# Exploring a minibinder's interface with a bacterial virulence protein

A tryptophan on one of the target's helices offers a broad, oily ring to any approaching binder. The target is a bacterial virulence protein, and the same site includes acidic side chains and a loop whose backbone can pair with a strand.

Target sequence: MQNKLHWAIHGKTAAEVIVSRADATKDSMGLTTWKDAPSGKIQKFDVVVAKNYLTENELAQLQRLVSAYLDVAEDMAMRQIPMTMQDWETRLNRFIAATDREILQDAGKVSAEIAEAHALSEFEKYRIVQDRLFESDFDRMLKQLPSEGDAS

Starting 68-residue minibinder: DEVLRFGGNIRARVRYDEERNFWRVHLEPPKGDSDFSPRDRFEFVVSKVSEDELVEVIDFAVDLLELL

All structures and binding effects described here come from computation rather than measurement.

At the start, the binder's first helix lies against target Leu70, Met85 and Trp88, while its fourth strand makes backbone hydrogen bonds with target Met83. Each candidate is built from, and compared with, the baseline, meaning the best design so far. All changes are in the binder.

## Candidate 1

Q: What do F22A, in the third strand, and D63N, in the helix, do together?

A: Predicted binding is weaker. Binder Phe22 rests against target Gln80 and Pro82, whereas the much smaller alanine makes no lasting contact. Binder Asp63 hydrogen-bonds to target Gln2, which asparagine only grazes. Either loss could be responsible, and the starting design remains the baseline.

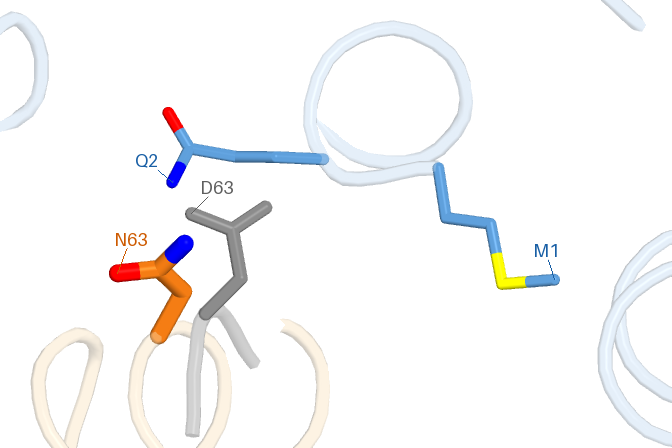
D63N beside target Met1 and Gln2, with the old side chain in gray, the new one in orange and target residues in blue. In every panel, a dashed line is a polar contact in that particular model; only those that persist from model to model count as bonds in the text.

## Candidate 2

Q: How do the loop changes F42Q and E43R fare with S47V in the fourth strand?

A: This candidate scores above the baseline. Binder Glu43 hardly engages the target, but arginine forms salt bridges with target Asp71 and Glu74, hydrogen-bonds to Ser67 and lies along Leu70. A positive charge plausibly suits this acidic patch. Binder Gln42 gives up the phenylalanine's hydrophobic contacts, including target Trp88, while binder Val47 gains contact with that ring. The effects cannot be separated, and all three changes carry forward.

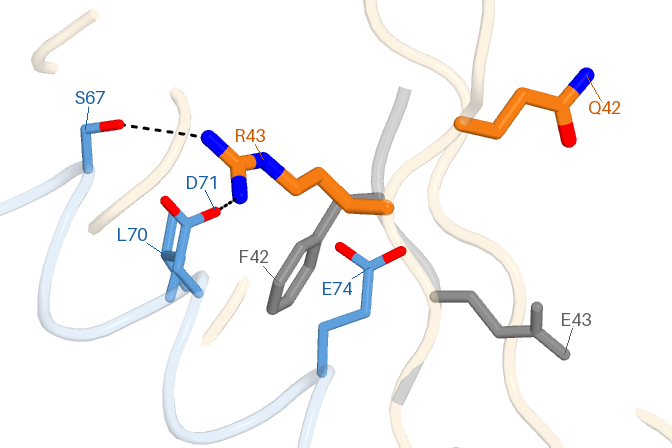
E43R and F42Q near target Ser67, Leu70, Asp71 and Glu74, with the old binder overlaid on the new pose.

## Candidate 3

Q: What follows from K48V in the fourth strand?

A: The predicted effect is negative. Binder Lys48 leans on target Pro82 and pairs its backbone with Met83, which valine merely brushes. Binder Val47 takes up that pairing, but binder Arg43 loses its links to target Ser67, Leu70 and Asp71. The disturbance appears to spread into the preceding loop.

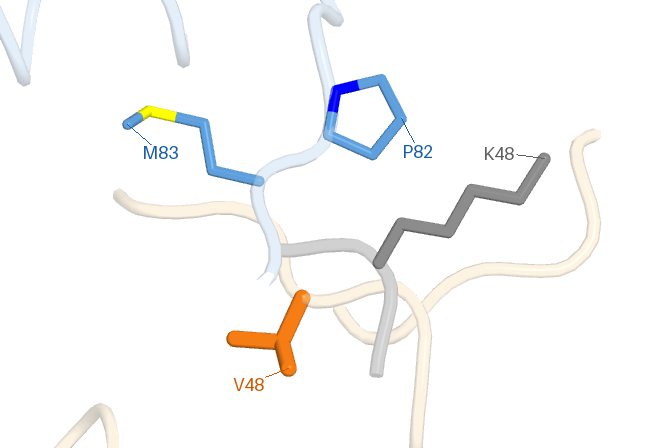
K48V beside target Pro82 and Met83.

## Candidate 4

Q: What happens with larger aromatics: F44Y in a loop, V46F in the fourth strand and F60W in the helix?

A: The trio scores below the baseline. Each side chain reaches more of the target: binder Tyr44 adds target Glu74 and Met78, binder Phe46 adds target Gln80, and binder Trp60 adds target Met85. Binder Arg24 does lose its hydrogen bond to target Gln80, but the contacts do not clearly explain the decline.

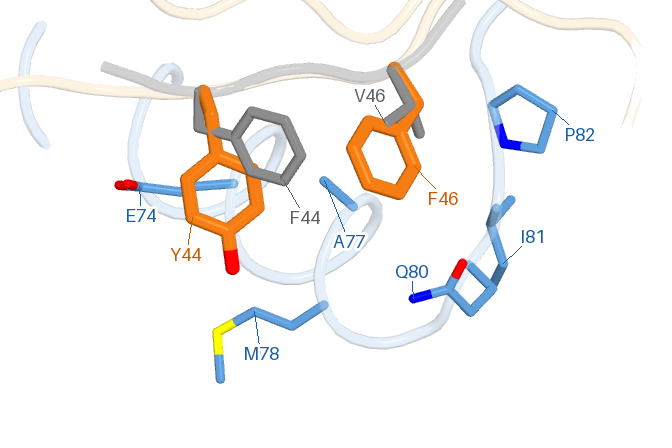
V46F and F44Y among target Glu74, Ala77, Met78, Gln80, Ile81 and Pro82.

## Candidate 5

Q: What does E53D do in the loop before the helix?

A: It makes predicted binding weaker. Aspartate keeps the charge but is one carbon shorter, and the glutamate's contact with target Met85 nearly vanishes. Binder Val49 also leaves that methionine. In this pose, reach seems to matter.

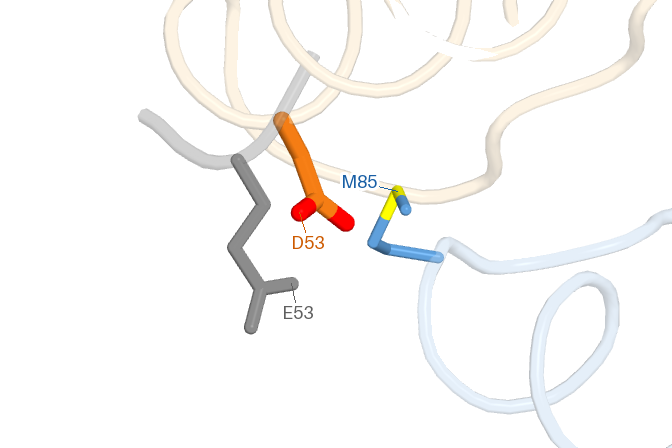
E53D next to target Met85.

## Candidate 6

Q: How does the design respond to R43Q in the loop, V46P in the strand and L64F in the helix?

A: It scores far below the baseline. No reliable bound arrangement emerges, so only the old contacts offer clues. Glutamine lacks the charge that binder Arg43 presents to target Asp71 and Glu74. Proline removes a backbone hydrogen-bond donor where binder Val46 pairs with target Met83, and phenylalanine might crowd target Tyr69 and Leu70. Any of these could contribute.

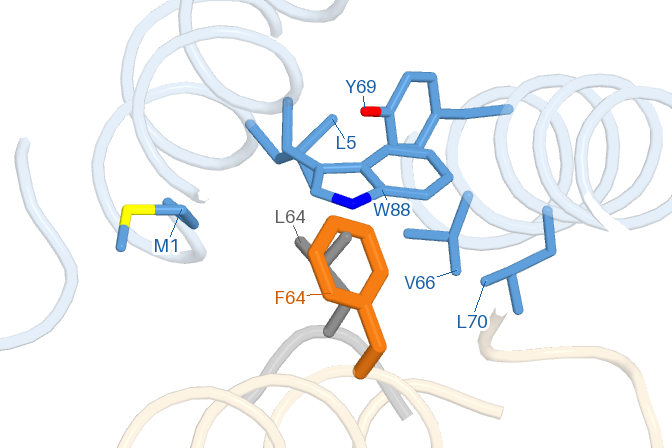
L64F with target Met1, Leu5, Val66, Tyr69, Leu70 and Trp88.

## Candidate 7

Q: What is the effect of E53P, just ahead of the helix?

A: Predicted binding is much weaker. Binder Glu53 sits against target Met85, but with proline the binder's placement is too uncertain to assign contacts. Proline's ring restricts the backbone and may distort the entry into the helix.

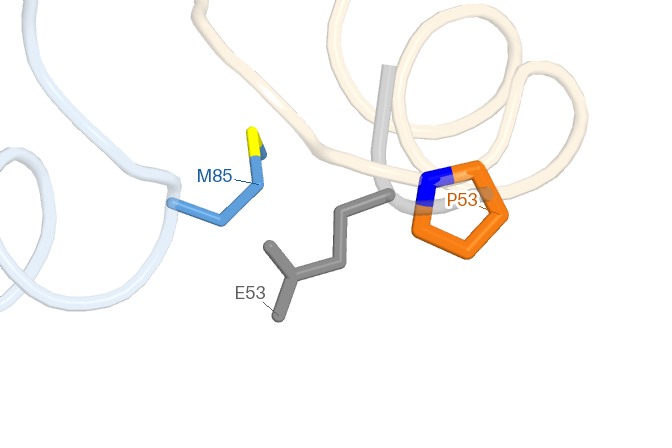
E53P shown with target Met85.

## Candidate 8

Q: Where does the strand change K48F lead when joined by V57I and A61V in the helix?

A: The combination has a negative predicted effect. Binder Ile57 adds target Thr84 to its contacts, and binder Val61 meets target Trp88 as the alanine does. Binder Phe48, however, loses the lysine's contact with target Pro82 and its backbone bond to Met83. The resemblance to candidate 3 makes position 48 a suspect, without proving it.

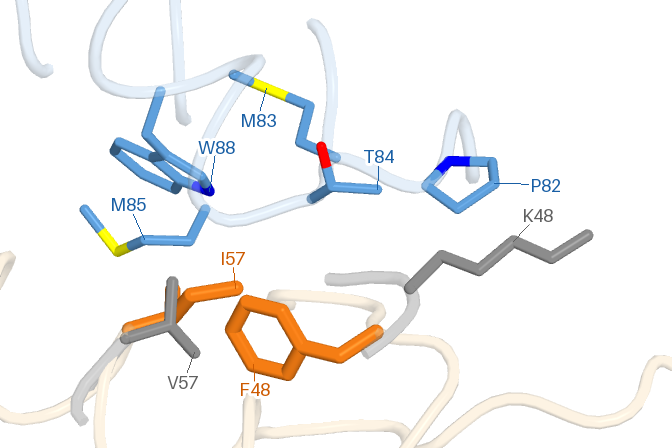
V57I and K48F near target Pro82, Met83, Thr84, Met85 and Trp88.

## Candidate 9

Q: What comes of R43K in the loop, K48E in the strand and E56N in the helix?

A: The result scores far below the baseline. The new complex is too uncertain to interpret, but all three original residues engage the target: binder Arg43 at the acidic patch, Lys48 at target Pro82 and Met83, and binder Glu56 at target Met85. Lysine keeps a positive charge yet lacks arginine's broad hydrogen-bonding head, one possible cause among several.

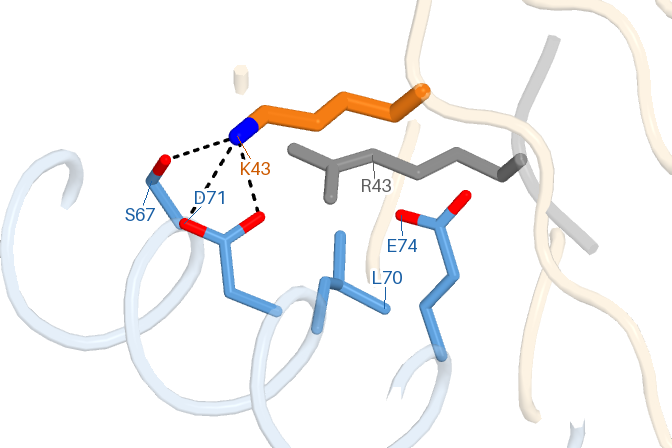
R43K with target Ser67, Leu70, Asp71 and Glu74.

## Candidate 10

Q: How does F22I, in the third strand, compare with the baseline?

A: It scores below it. Isoleucine still touches target Pro82 but misses Gln80, and binder Arg20 also loses that glutamine. As with the alanine in candidate 1, a smaller side chain seems unable to span what the flat ring covers.

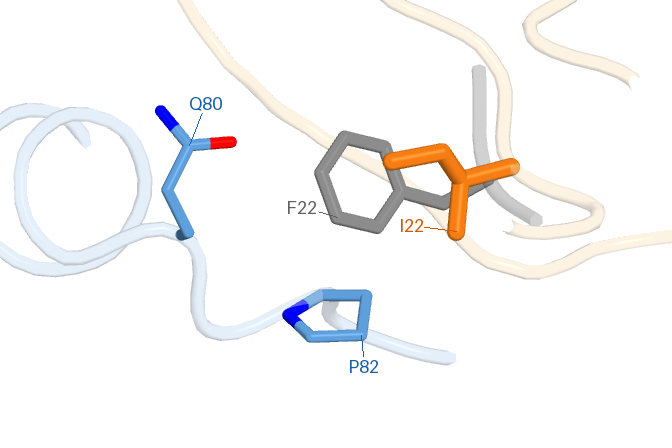
F22I beside target Gln80 and Pro82.

## Candidate 11

Q: What does the helix change A61V do alone?

A: Predicted binding is stronger, and this becomes the baseline. Both alanine and valine touch target Trp88, so valine's extra methyl groups probably fill the space beside the ring more snugly. Elsewhere, binder Leu67 gains a backbone hydrogen bond to target Gln63, while binder Arg43 loses its bond to target Ser67. The decline in candidate 8 therefore likely involves the accompanying changes.

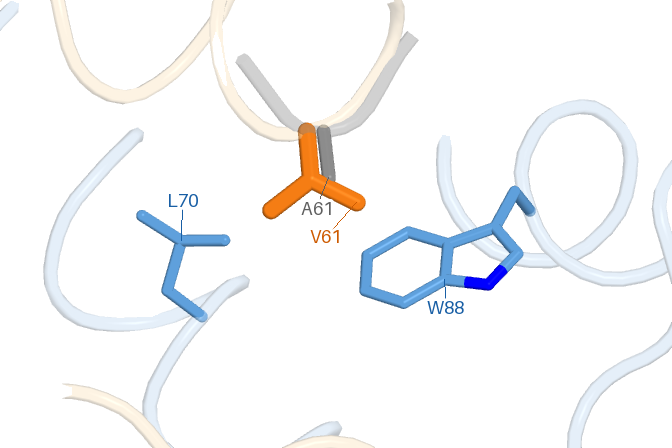
A61V next to target Leu70 and Trp88.

## Candidate 12

Q: What do the loop changes R20H, R43K and F44M produce?

A: Their predicted effect is strongly negative. Binder His20 lets go of target Gln80, and binder Met44 touches target Leu70 instead of Ala77. Binder Lys43 only skims target Glu74, and the salt bridges from both binder Arg41 and Arg43 disappear. Positive charge alone may be insufficient at position 43, although lysine is not isolated here.

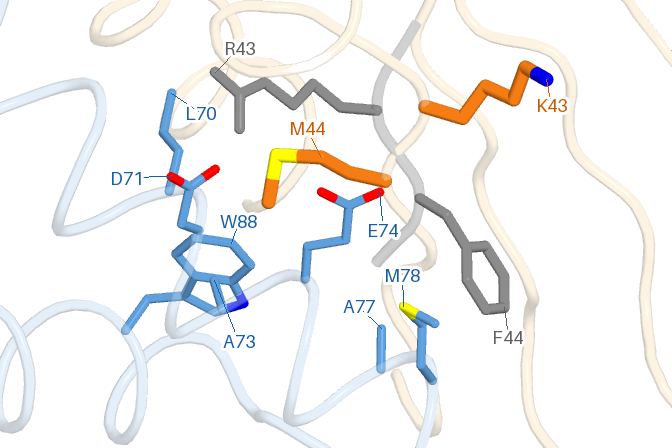
F44M and R43K among target Leu70, Asp71, Ala73, Glu74, Ala77, Met78 and Trp88.

## Candidate 13

Q: How does the strand change K48V behave with binder Val61 in place?

A: Predicted binding is much weaker. Valine again loses the backbone bond to target Met83 and makes only glancing contact with Pro82. Binder Val47 and Val49 move against that proline, but binder Arg41 loses its salt bridges to target Asp71 and Glu74. Once more, the effect seems to travel beyond the strand.

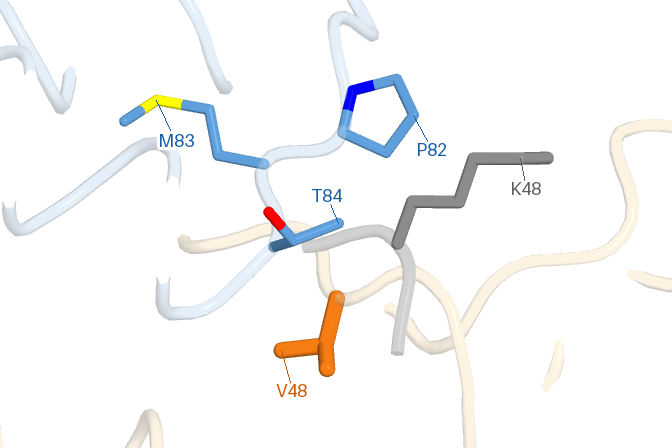
K48V near target Pro82, Met83 and Thr84.

## Candidate 14

Q: What if K48V comes with the loop change G32E?

A: The pair scores far below the baseline. Binder position 32 has no persistent target contact as either residue, and Val48 now has none either. Binder Phe44 gains target Leu70, Ala73 and Trp88, but binder Phe22 loses target Gln80 and Pro82. Given candidate 13, K48V is the likelier cause.

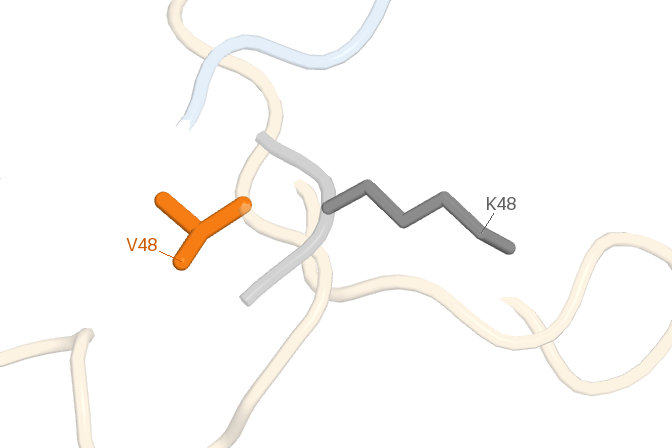
K48V with the old binder overlaid on the new pose and no target residue within drawing distance.

## Candidate 15

Q: What results from F44D in the loop plus V46T and K48I in the strand?

A: Predicted binding is about the same, and the baseline stays. The binder shifts position. Its Ile48 keeps the backbone bond to target Met83 and nestles against Ala77, Ile81 and Pro82. Binder Thr46 makes a backbone hydrogen bond to target Glu74, while binder Asp44 scarcely touches the target. A new salt bridge between binder Asp35 and target Lys35 may help offset those lost by binder Arg41.

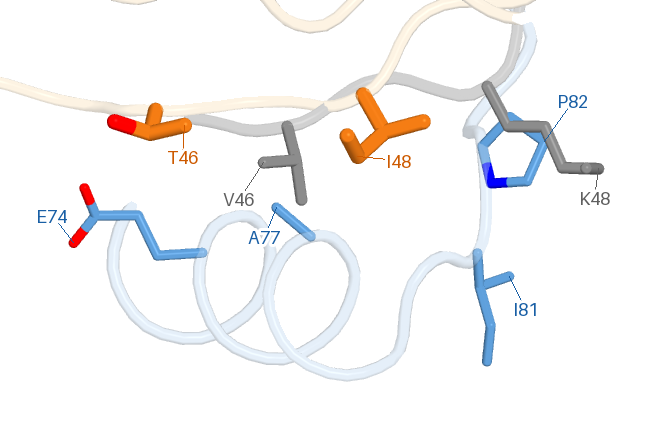
K48I and V46T near target Glu74, Ala77, Ile81 and Pro82, with the old binder overlaid on the new pose.

## Candidate 16

Q: How does the strand change V46T fare by itself?

A: The predicted effect is large and negative. Binder Val46 contacts target Ala77 and Pro82 and pairs with the Met83 backbone. Threonine, similar in shape but polar, trades these for a backbone hydrogen bond to target Glu74. Binder Arg41 also loses its salt bridges, and new contacts elsewhere apparently fail to compensate.

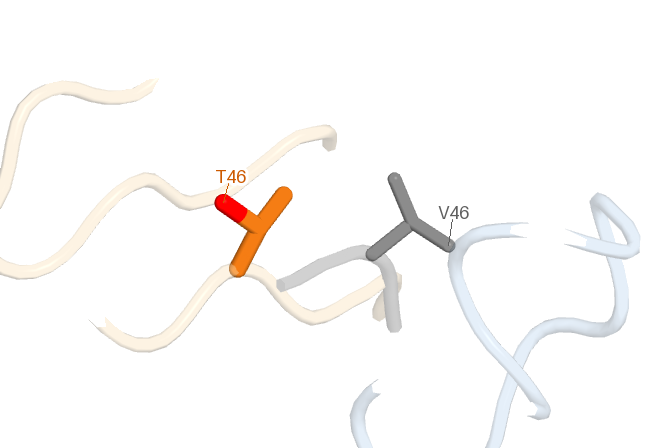
V46T with the old binder superimposed on the new pose and no target residue near enough to draw.

## Candidate 17

Q: What happens when V46T is paired with S50P in the following loop?

A: This candidate scores above the baseline, and both changes are kept. Binder Ser50 has no regular partner, whereas proline fits against target Pro82, Met83 and Thr84. Binder Thr46 again bonds to target Glu74. The pose shifts, bringing binder Asp33 and Ser34 to target Lys35 and binder Asp35 to target Phe45, although binder Arg41 loses its salt bridges. Comparison with candidate 16 credits the proline, at least alongside threonine. Its rigid, nonpolar ring may steady the new arrangement.

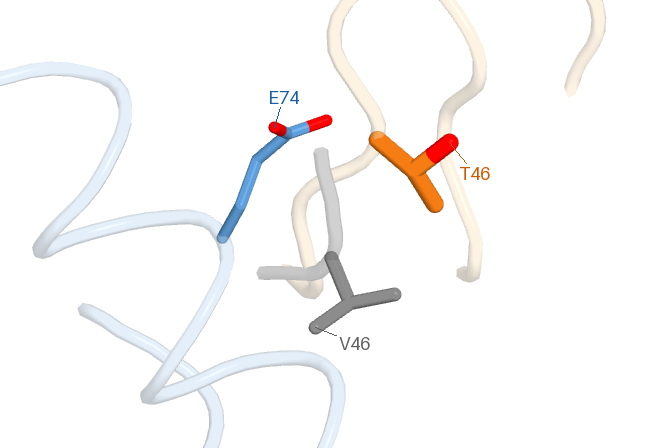
V46T beside target Glu74, with the old binder overlaid on the new pose.

## Candidate 18

Q: What do E53D in the loop and D63E in the helix do?

A: Predicted binding is essentially unchanged, so neither is adopted. Binder Asp53 retains contact with target Thr84 and Met85, including a hydrogen bond to the latter's backbone. Binder Glu63 likewise keeps target Met1 and Gln2. Unlike in candidate 5, the shorter acid still reaches, perhaps because the pose has moved.

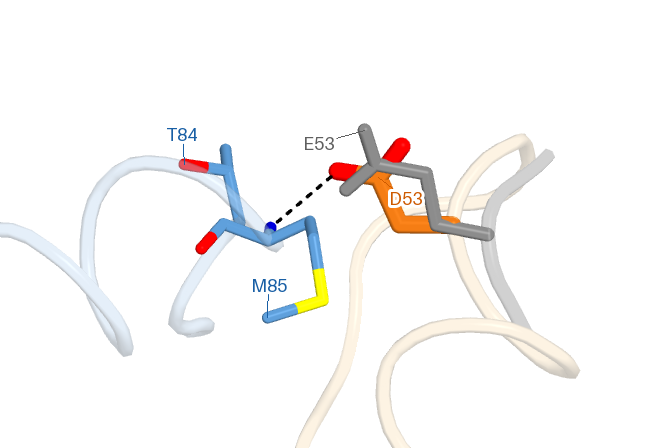
E53D next to target Thr84 and Met85.

## The resulting design

Candidate 17 is the best overall and scores far above the starting design, with a confidently predicted interface. It carries F42Q, E43R, V46T, S47V, S50P and A61V.

Final sequence: DEVLRFGGNIRARVRYDEERNFWRVHLEPPKGDSDFSPRDRQRFVTVKVPEDELVEVIDFVVDLLELL

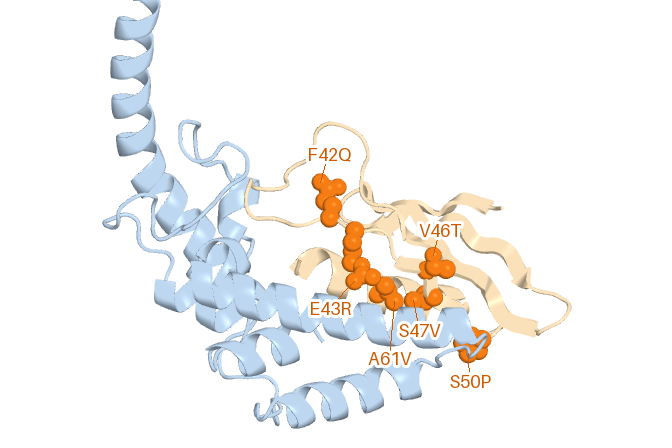
The whole final complex, with the target in pale blue, the binder in pale orange and side chains that differ from the start as orange spheres.

## What this target wants from a binder

The predictions favor a hydrophobic surface around target Trp88, supplied by binder Val47, Val57, Phe60, Val61 and Leu64. The modest step from alanine to valine at position 61 helps on its own. Beside this surface, they favor binder Arg43 facing target Asp71 and Glu74.

Along the target loop from Gln80 to Thr84, the favored binder has an aromatic ring at position 22, a residue at 48 that preserves backbone pairing, here lysine, and proline at 50 alongside Thr46. An acidic side chain at binder position 53 should reach target Met85, which glutamate does in both poses.

The predictions argue against K48V, F22I, E53P and V46T alone. Combinations that replace binder Arg43 or add several bulky aromatics also score lower. Because the same change can behave differently once the binder shifts, each is best judged together with its neighbors.